A tyrosine on a helical face, with glutamates and oily side chains nearby, is the landmark of this binding site. It belongs to a RelE/ParE family toxin, part of a type II toxin-antitoxin system from a Candidatus Bathyarchaeota archaeon. The binder is a nanobody, numbered sequentially along its chain.

Target: MGKAKYSLAVTKRFKKSFEKLPKDVQERVYEKLILLLENPHLGIRLRGELSGLYRLRVGDYRVIYAIDKEKRLIVLLDVGHRRRIY

Starting nanobody: QVQLQESGGGLVQPGGSLRLSCAASGRTSNTYAVSWFRQAPGKEREFVATAILALGTTFYADSVQGRFTVSRDNAKNTVYLQMNSLKPEDTAVYYCAITVEVSEGIFTAYWGQGTQVTVSS

Here is the predicted structure of the unmutated complex.
């Protein structure tokens, strides 16, 4: 297969949060995001107040995202340290 | 549209070297990152290396650190994976992937078809 099944959309909040991450964390996030495009359900489905969203673990950091199956998009909503993203 | 083609795989003895190439055809002017993955029989696909062009840095999996090197030739639209000191556990199909910005704030990844690397006595 020569191309991904999904594309990524990034929000302004995600961009701002991502830019504050250490460079080594940014790199680890990127490697996980490429895997996410291949398998959108790589993260866990969230419960409670964030029901319907997903969380992808990257070491001590978490990426919060949504899946739009109709548009074949993964929407990156935020990223941050696990203590901040509760 | 972008199509990726890996080449350079083959059979090599332990301790040997191979250089994999990943050639892109089509528009790649907005390439953000280039990555290599591999999948051994009966195992899940695993990360090997990623070069993030905007950051000018390359990150490697622990299992290949110090043995594998990513390089790029932008004029030829080609990315390379130099694999030295090869071990039998490096036996796998190797895939390249690129991430491009297709519209403002929207990124997609393209995958190649894979090239077989076999490390055996």
């Amino acid at each position: 297969m020569g191309k991904a099944k999904y594309s990524l959309a990034v929000t302004k909040r995600f961009k701002k949060s991502f830019e504050k991450l250490p460079k080594d964390v940014q790199e680890r996030v990127y490697e996980k995001l490429i895997l996410l495009l291949e398998n959108p359900h790589l993260g866990i489905r969230l419960r409670g107040e964030l029901s319907g969203l997903y969380r992808l673990r990257v070491g001590d950091y978490r990426v919060i995202y949504a899946i739009d199956k109709e548009k074949r998009l993964i929407v990156l909503l935020d990223v941050g340290h696990r203590r901040r993203i509760y | 549209q972008v199509q990726l083609q890996e080449s350079g795989g083959g059979l090599v003895q332990p301790g040997g070297s191979l250089r994999l190439s990943c050639a892109a055809s089509g528009r790649t002017s907005n390439t953000y990152a280039v990555s290599w993955f591999r999948q051994a029989p009966g195992k899940e696909r695993e990360f090997v290396a990623t070069a993030i062009l905007a950051l000018g840095t390359t990150f490697y999996a622990d299992s290949v650190q110090g043995r594998f090197t990513v390089s790029r030739d932008n004029a030829k639209n080609t990315v390379y994976l130099q694999m030295n000191s090869l071990k039998p556990e490096d036996t796998a199909v190797y895939y390249c992937a690129i991430t491009v910005e297709v519209s403002e704030g929207i990124f997609t990844a393209y995958w190649g078809q894979g090239t077989q690397v076999t490390v055996s006595s």

Every structure and outcome here is computed, and nothing has been measured.

In the starting model, the nanobody's CDR1 and CDR2 loops meet that tyrosine, Tyr30, while CDR3 runs along the target's strand from Ser7 to Val10. Each candidate makes one change to the running best and is compared with it.

## Candidate 1

Q: Is changing threonine 57 to arginine, in CDR2, an improvement?

A: Yes, a large predicted improvement. Threonine only grazes the target's Glu27. Arginine forms a salt bridge with it, hydrogen-bonds to Gln26 and rests against Lys23, despite their like charges. Its reach and polar tip probably suit this patch. Elsewhere, the binder's Phe59 gains the target's Tyr30, while Thr108 loses its packing with the target's Ser7. Arg57 joins the running best.

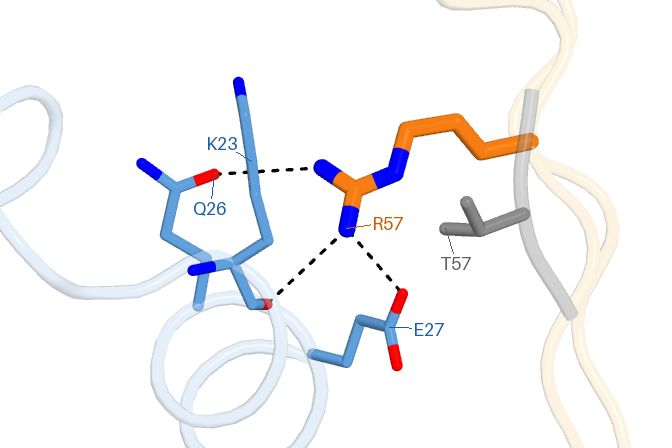
Threonine 57 (gray) to arginine (orange), with the target's Lys23, Gln26 and Glu27 in blue. Dashes in these pictures mark polar contacts in a single prediction; some don't hold up in repeat predictions, and the text doesn't count them.

## Candidate 2

Q: Would arginine 57 to glycine make a stronger or weaker binder?

A: Much weaker, the prediction suggests, with no reliable pose. Glycine has no side chain to reach the target's Lys23, Gln26 or Glu27, and it may also loosen CDR2.

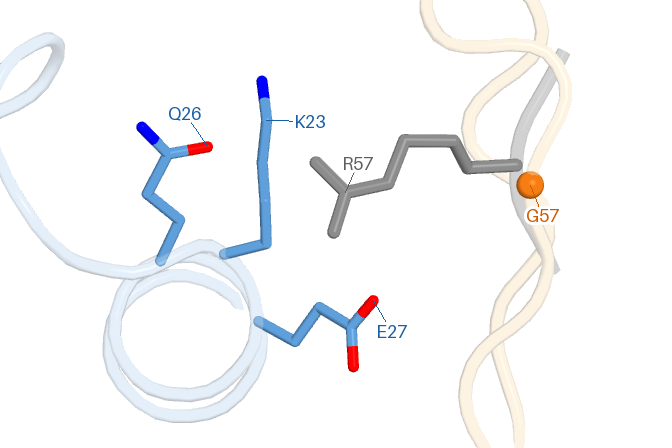
Arginine 57 to glycine, overlaid on the earlier pose near Lys23, Gln26 and Glu27.

## Candidate 3

Q: What does alanine 33 to lysine, in CDR1, do to binding?

A: It sharply weakens predicted binding. Lysine keeps alanine's contact with the target's Tyr30 and bridges to Glu27, but the binder's Arg57 loses that same bridge. The binder's Tyr32 and Thr50 also slip off Tyr30, though Thr99 packs there. The longer side chain seems to displace its neighbors.

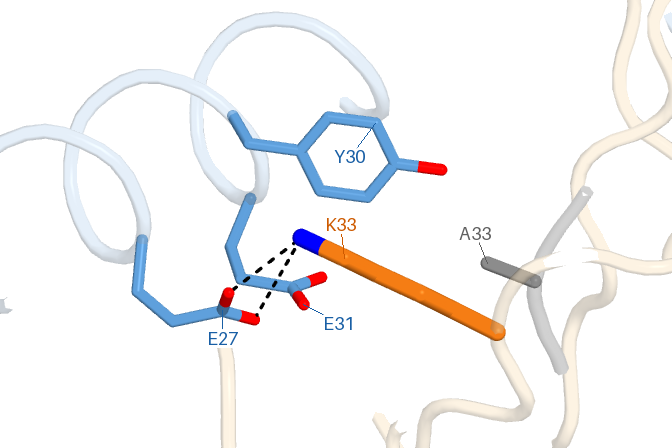
Alanine 33 to lysine, beside the target's Glu27, Tyr30 and Glu31.

## Candidate 4

Q: Does isoleucine 106 to glutamine, in CDR3, improve, impair or maintain binding?

A: It likely impairs predicted binding severely, and the complex cannot be modelled with confidence. Isoleucine lies against the target's Ala9. Its greasy, strand-favoring side chain plausibly suits that spot better than a flexible amide.

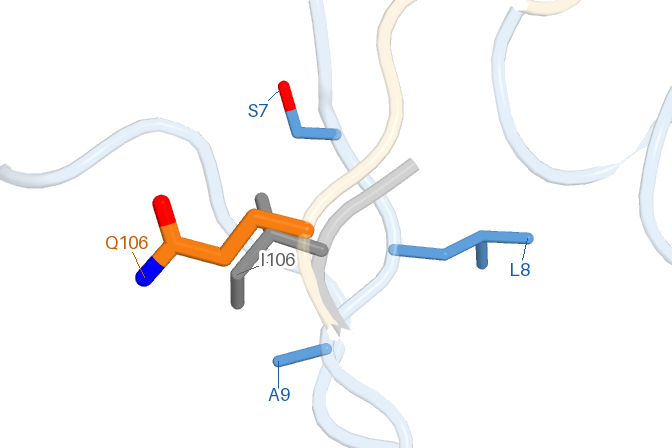
Isoleucine 106 to glutamine, overlaid on the earlier pose by Ser7, Leu8 and Ala9.

## Candidate 5

Q: What's the call on glycine 105 to proline: keep, cut or indifferent?

A: Cut; predicted binding is far worse. Proline retains glycine's backbone hydrogen bond with the target's Val10 and even packs against it. But further along CDR3, Ala109 and Tyr110 lose their target partners, Ala4 and Lys3, and Phe59 leaves the target's Tyr30. The rigid ring may pull the loop out of line.

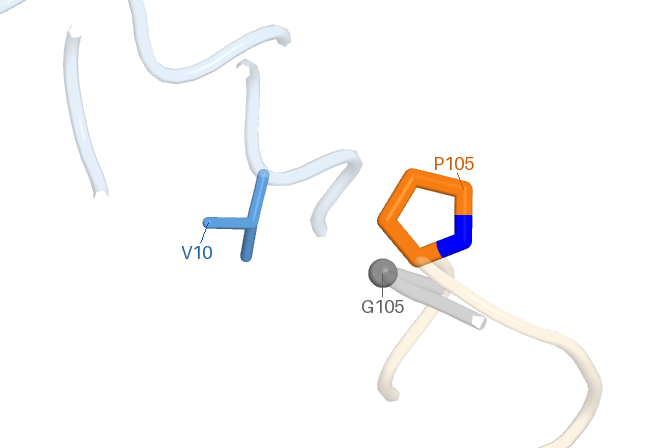
Glycine 105 to proline, next to the target's Val10.

## Candidate 6

Q: With tyrosine 110 changed to histidine, does the nanobody bind more tightly or more loosely?

A: Far more loosely, by prediction, with no trustworthy pose. This CDR3 tyrosine leans on the target's Lys3. Histidine's smaller, more polar ring may be a poorer surface for the lysine's long chain.

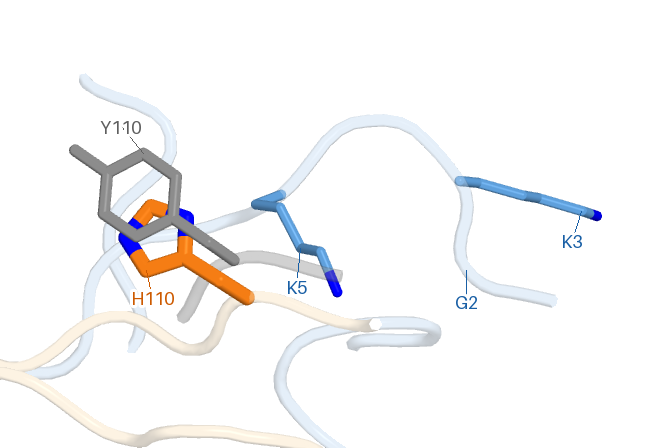
Tyrosine 110 to histidine, near the target's Gly2, Lys3 and Lys5.

## Candidate 7

Q: Does serine 35 to valine, in CDR1, improve binding?

A: No, it is a predicted regression. Serine just brushes the target's Tyr30, whereas valine packs against it, and the binder's Thr108 recovers its packing with the target's Ser7. These added contacts don't explain the decline.

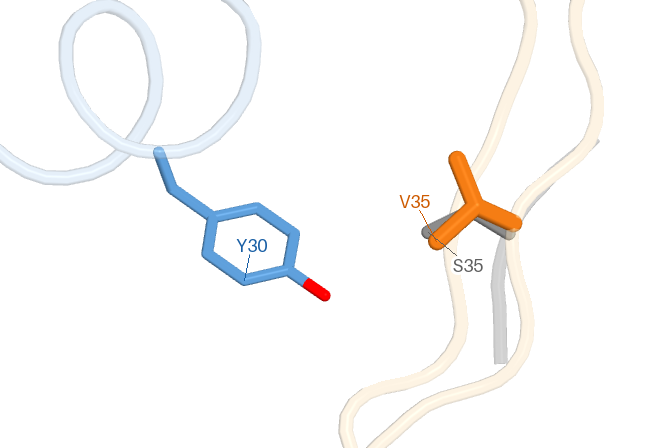
Serine 35 to valine, beside the target's Tyr30.

## Candidate 8

Q: Is the nanobody stronger or weaker after changing phenylalanine 59 to methionine?

A: Much weaker, it seems from the model. This CDR2 ring lies against the target's Glu27 and Tyr30. Methionine holds only Glu27, and the pose shifts, suggesting that the flat aromatic ring helps seat the binder.

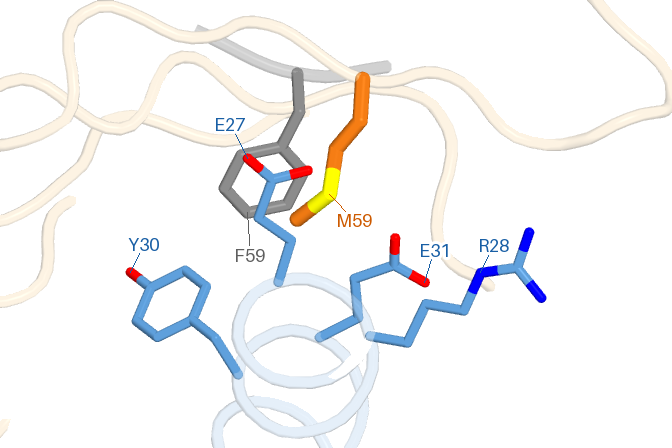
Phenylalanine 59 to methionine, with the target's Glu27, Arg28, Tyr30 and Glu31.

## Candidate 9

Q: How does arginine 57 to tyrosine affect binding?

A: It greatly weakens computed binding and leaves the pose uncertain. Tyrosine is large, but cannot reproduce arginine's salt bridge to the target's Glu27. With threonine and glycine also behind arginine, the position appears to want a flexible, positive side chain with reach.

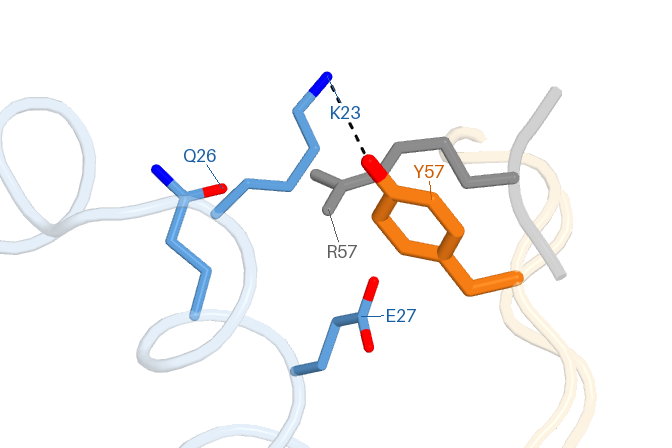
Arginine 57 to tyrosine, near the target's Lys23, Gln26 and Glu27.

## Candidate 10

Q: Should we expect alanine 33 to valine to help, hurt or change nothing?

A: It likely hurts predicted binding a great deal. The nanobody adopts a different pose, with valine against the target's Leu8 instead of Tyr30. Even a modest branch may be too much for alanine's space.

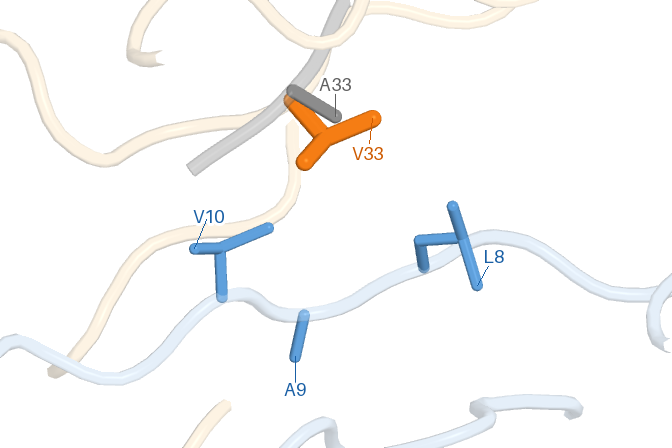
Alanine 33 to valine, with the old binder overlaid on the new pose near Leu8, Ala9 and Val10.

## Candidate 11

Q: Keep, cut or shrug at alanine 33 to glutamate?

A: Cut; modelled binding worsens, though less than with lysine or valine. Glutamate touches the target's Ile34 instead of Tyr30. Around that tyrosine, the binder's Tyr32 and Ile52 gain contacts while Thr50 and Thr99 lose theirs. Positive, negative and oily replacements all trail alanine, which points to size as the problem.

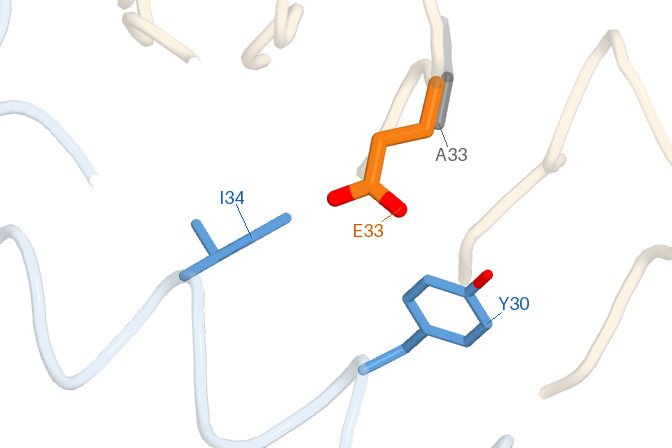
Alanine 33 to glutamate, beside the target's Tyr30 and Ile34.

## Candidate 12

Q: Does threonine 108 to valine, in CDR3, tighten or loosen the grip?

A: It is predicted to loosen it greatly, and no dependable pose emerges. In the running best, threonine only skims the target's Lys3, Tyr6 and Ser7, so contacts explain little. Valine has a similar shape but lacks the hydroxyl, which may matter: threonine hydrogen-bonds to Ser7 in the starting model.

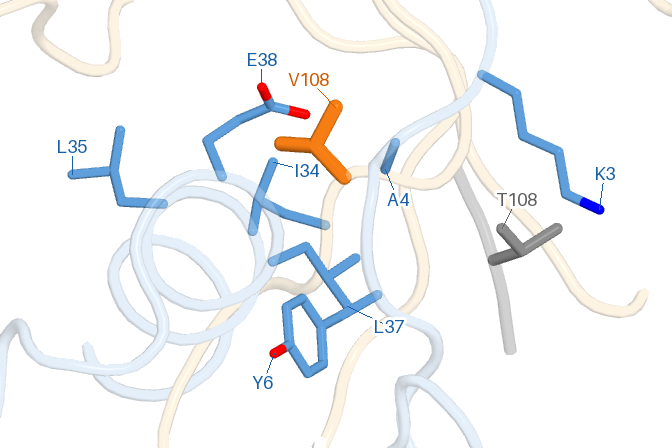
Threonine 108 to valine, overlaid on the earlier pose with target residues including Lys3, Ala4 and Tyr6.

## Candidate 13

Q: Is threonine 50 to tryptophan, in CDR2, a step forward?

A: No, it is a large predicted step back, without a convincing pose. Threonine already sits against the target's Tyr30, so there is probably no room for tryptophan's double ring.

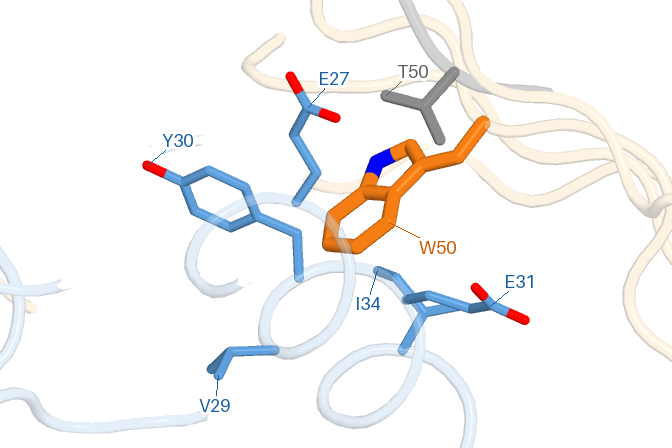
Threonine 50 to tryptophan, with target residues including Glu27, Tyr30 and Ile34.

## Candidate 14

Q: Would threonine 99 to tyrosine, in CDR3, give a stronger or weaker candidate?

A: Weaker, according to the prediction. Tyrosine keeps the contact with the target's Ile34 and reaches Leu37, but gives up threonine's hydrogen bond to Tyr30. The binder's Tyr32 loses Tyr30 too, and framework contacts slide toward the target's Leu35 and Glu38. The new packing apparently fails to repay those losses.

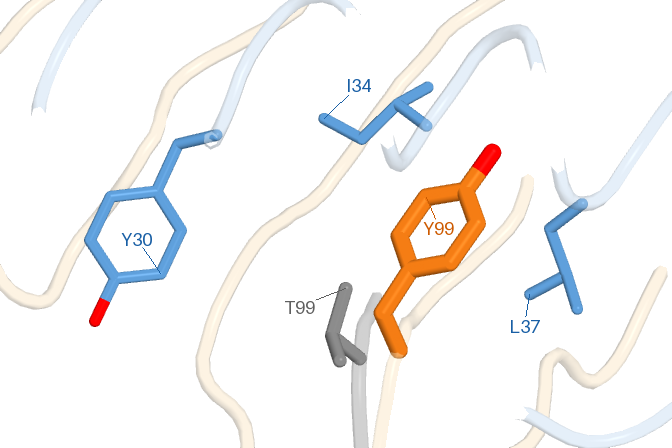
Threonine 99 to tyrosine, near the target's Tyr30, Ile34 and Leu37.

## Candidate 15

Q: What does alanine 109 to valine, in CDR3, do to binding?

A: It strengthens predicted binding. Valine preserves the backbone hydrogen bond with the target's Ala4 and adds packing against Leu37, while neighboring Thr108 regains its hydrogen bond to the target's Ser7. The extra methyl groups seem to fill a small hydrophobic gap. Val109 joins Arg57 in the running best.

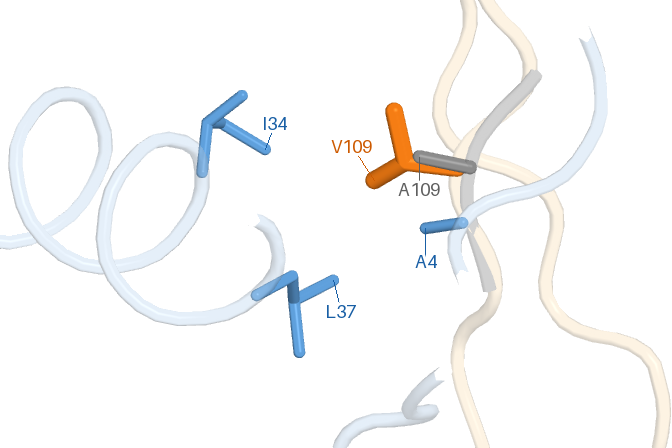
Alanine 109 to valine, with the target's Ala4, Ile34 and Leu37.

## Candidate 16

Q: Will glycine 105 to aspartate improve, impair or maintain binding?

A: It likely impairs modelled binding badly, leaving no credible pose. Glycine meets the target's Val10 through its backbone. Since proline also does poorly, this part of CDR3 may need glycine's small size or conformational freedom.

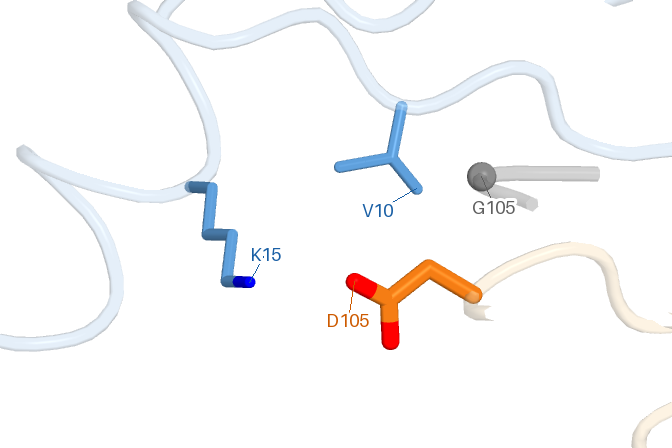
Glycine 105 to aspartate, overlaid on the earlier pose near Val10 and Lys15.

## Candidate 17

Q: And serine 35 to arginine: keep, cut or indifferent?

A: Cut; predicted binding falls steeply. Where serine hardly touches the target, arginine bridges to Glu27 and presses on Tyr30 and Ile34. However, the binder's Thr50 and Thr99 lose the target's Tyr30, and Thr108 loses its bond to Ser7. Together with valine's result, this suggests the position prefers to stay small.

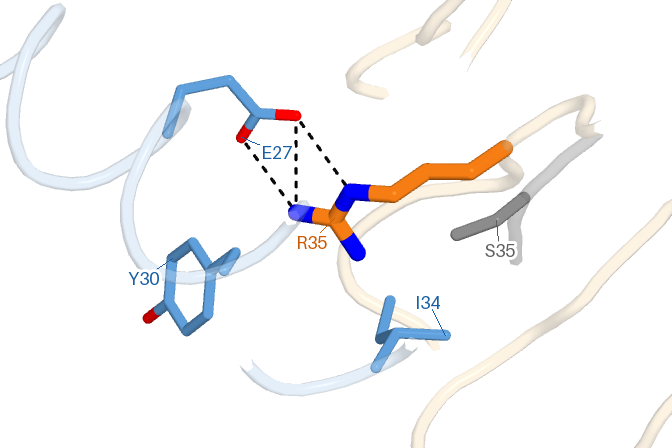
Serine 35 to arginine, among the target's Glu27, Tyr30 and Ile34.

## Candidate 18

Q: Does changing valine 109 to serine bind the target more tightly or more loosely than the running best?

A: Much more loosely, the model says. The backbone bond to the target's Ala4 survives, but packing against Leu37 disappears, and the binder's Thr108 stops packing on the target's Lys3. Like alanine, serine seems too small to reach Leu37, and it is polar besides.

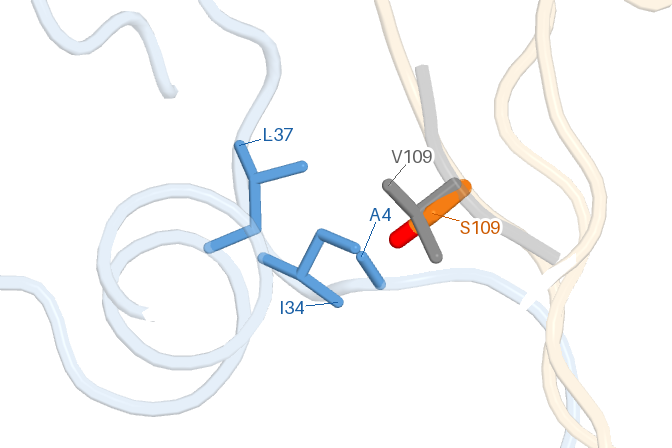
Valine 109 to serine, with the target's Ala4, Ile34 and Leu37.

## What the target wants

The overall best is candidate 15, carrying threonine 57 to arginine and alanine 109 to valine. Its interface is confidently modelled, and its predicted binding is far better than the start's.

Final nanobody: QVQLQESGGGLVQPGGSLRLSCAASGRTSNTYAVSWFRQAPGKEREFVATAILALGRTFYADSVQGRFTVSRDNAKNTVYLQMNSLKPEDTAVYYCAITVEVSEGIFTVYWGQGTQVTVSS

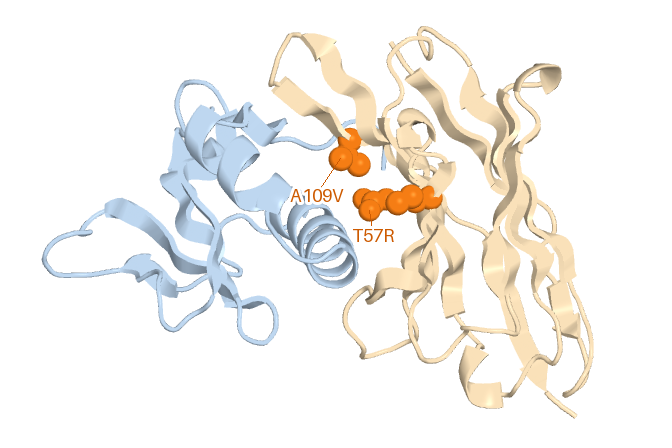
The final complex, with the target pale blue, the binder pale orange and the changed side chains as orange spheres.

Around the target's Tyr30, the predictions favor small binder residues (Ala33, Ser35, Thr50 and hydrogen-bonding Thr99) alongside aromatic Phe59. Nearby they favor arginine at 57, which holds the target's Lys23 and Gln26 in the final model, although its Glu27 salt bridge is absent there.

Along the target's N-terminal loop and strand, they favor a CDR3 that pairs backbone to backbone, with flexible Gly105, hydrophobic Ile106, hydroxyl-bearing Thr108, aromatic Tyr110, and Val109 reaching the target's Leu37. The binder's Tyr32, Phe37, Phe47, Phe107 and Trp111 also contribute contacts, but remain untested.

The predictions argue against extra bulk around the target's Tyr30, replacing Gly105, polar residues at binder positions 106 and 109, and new salt bridges that come at the cost of neighboring contacts.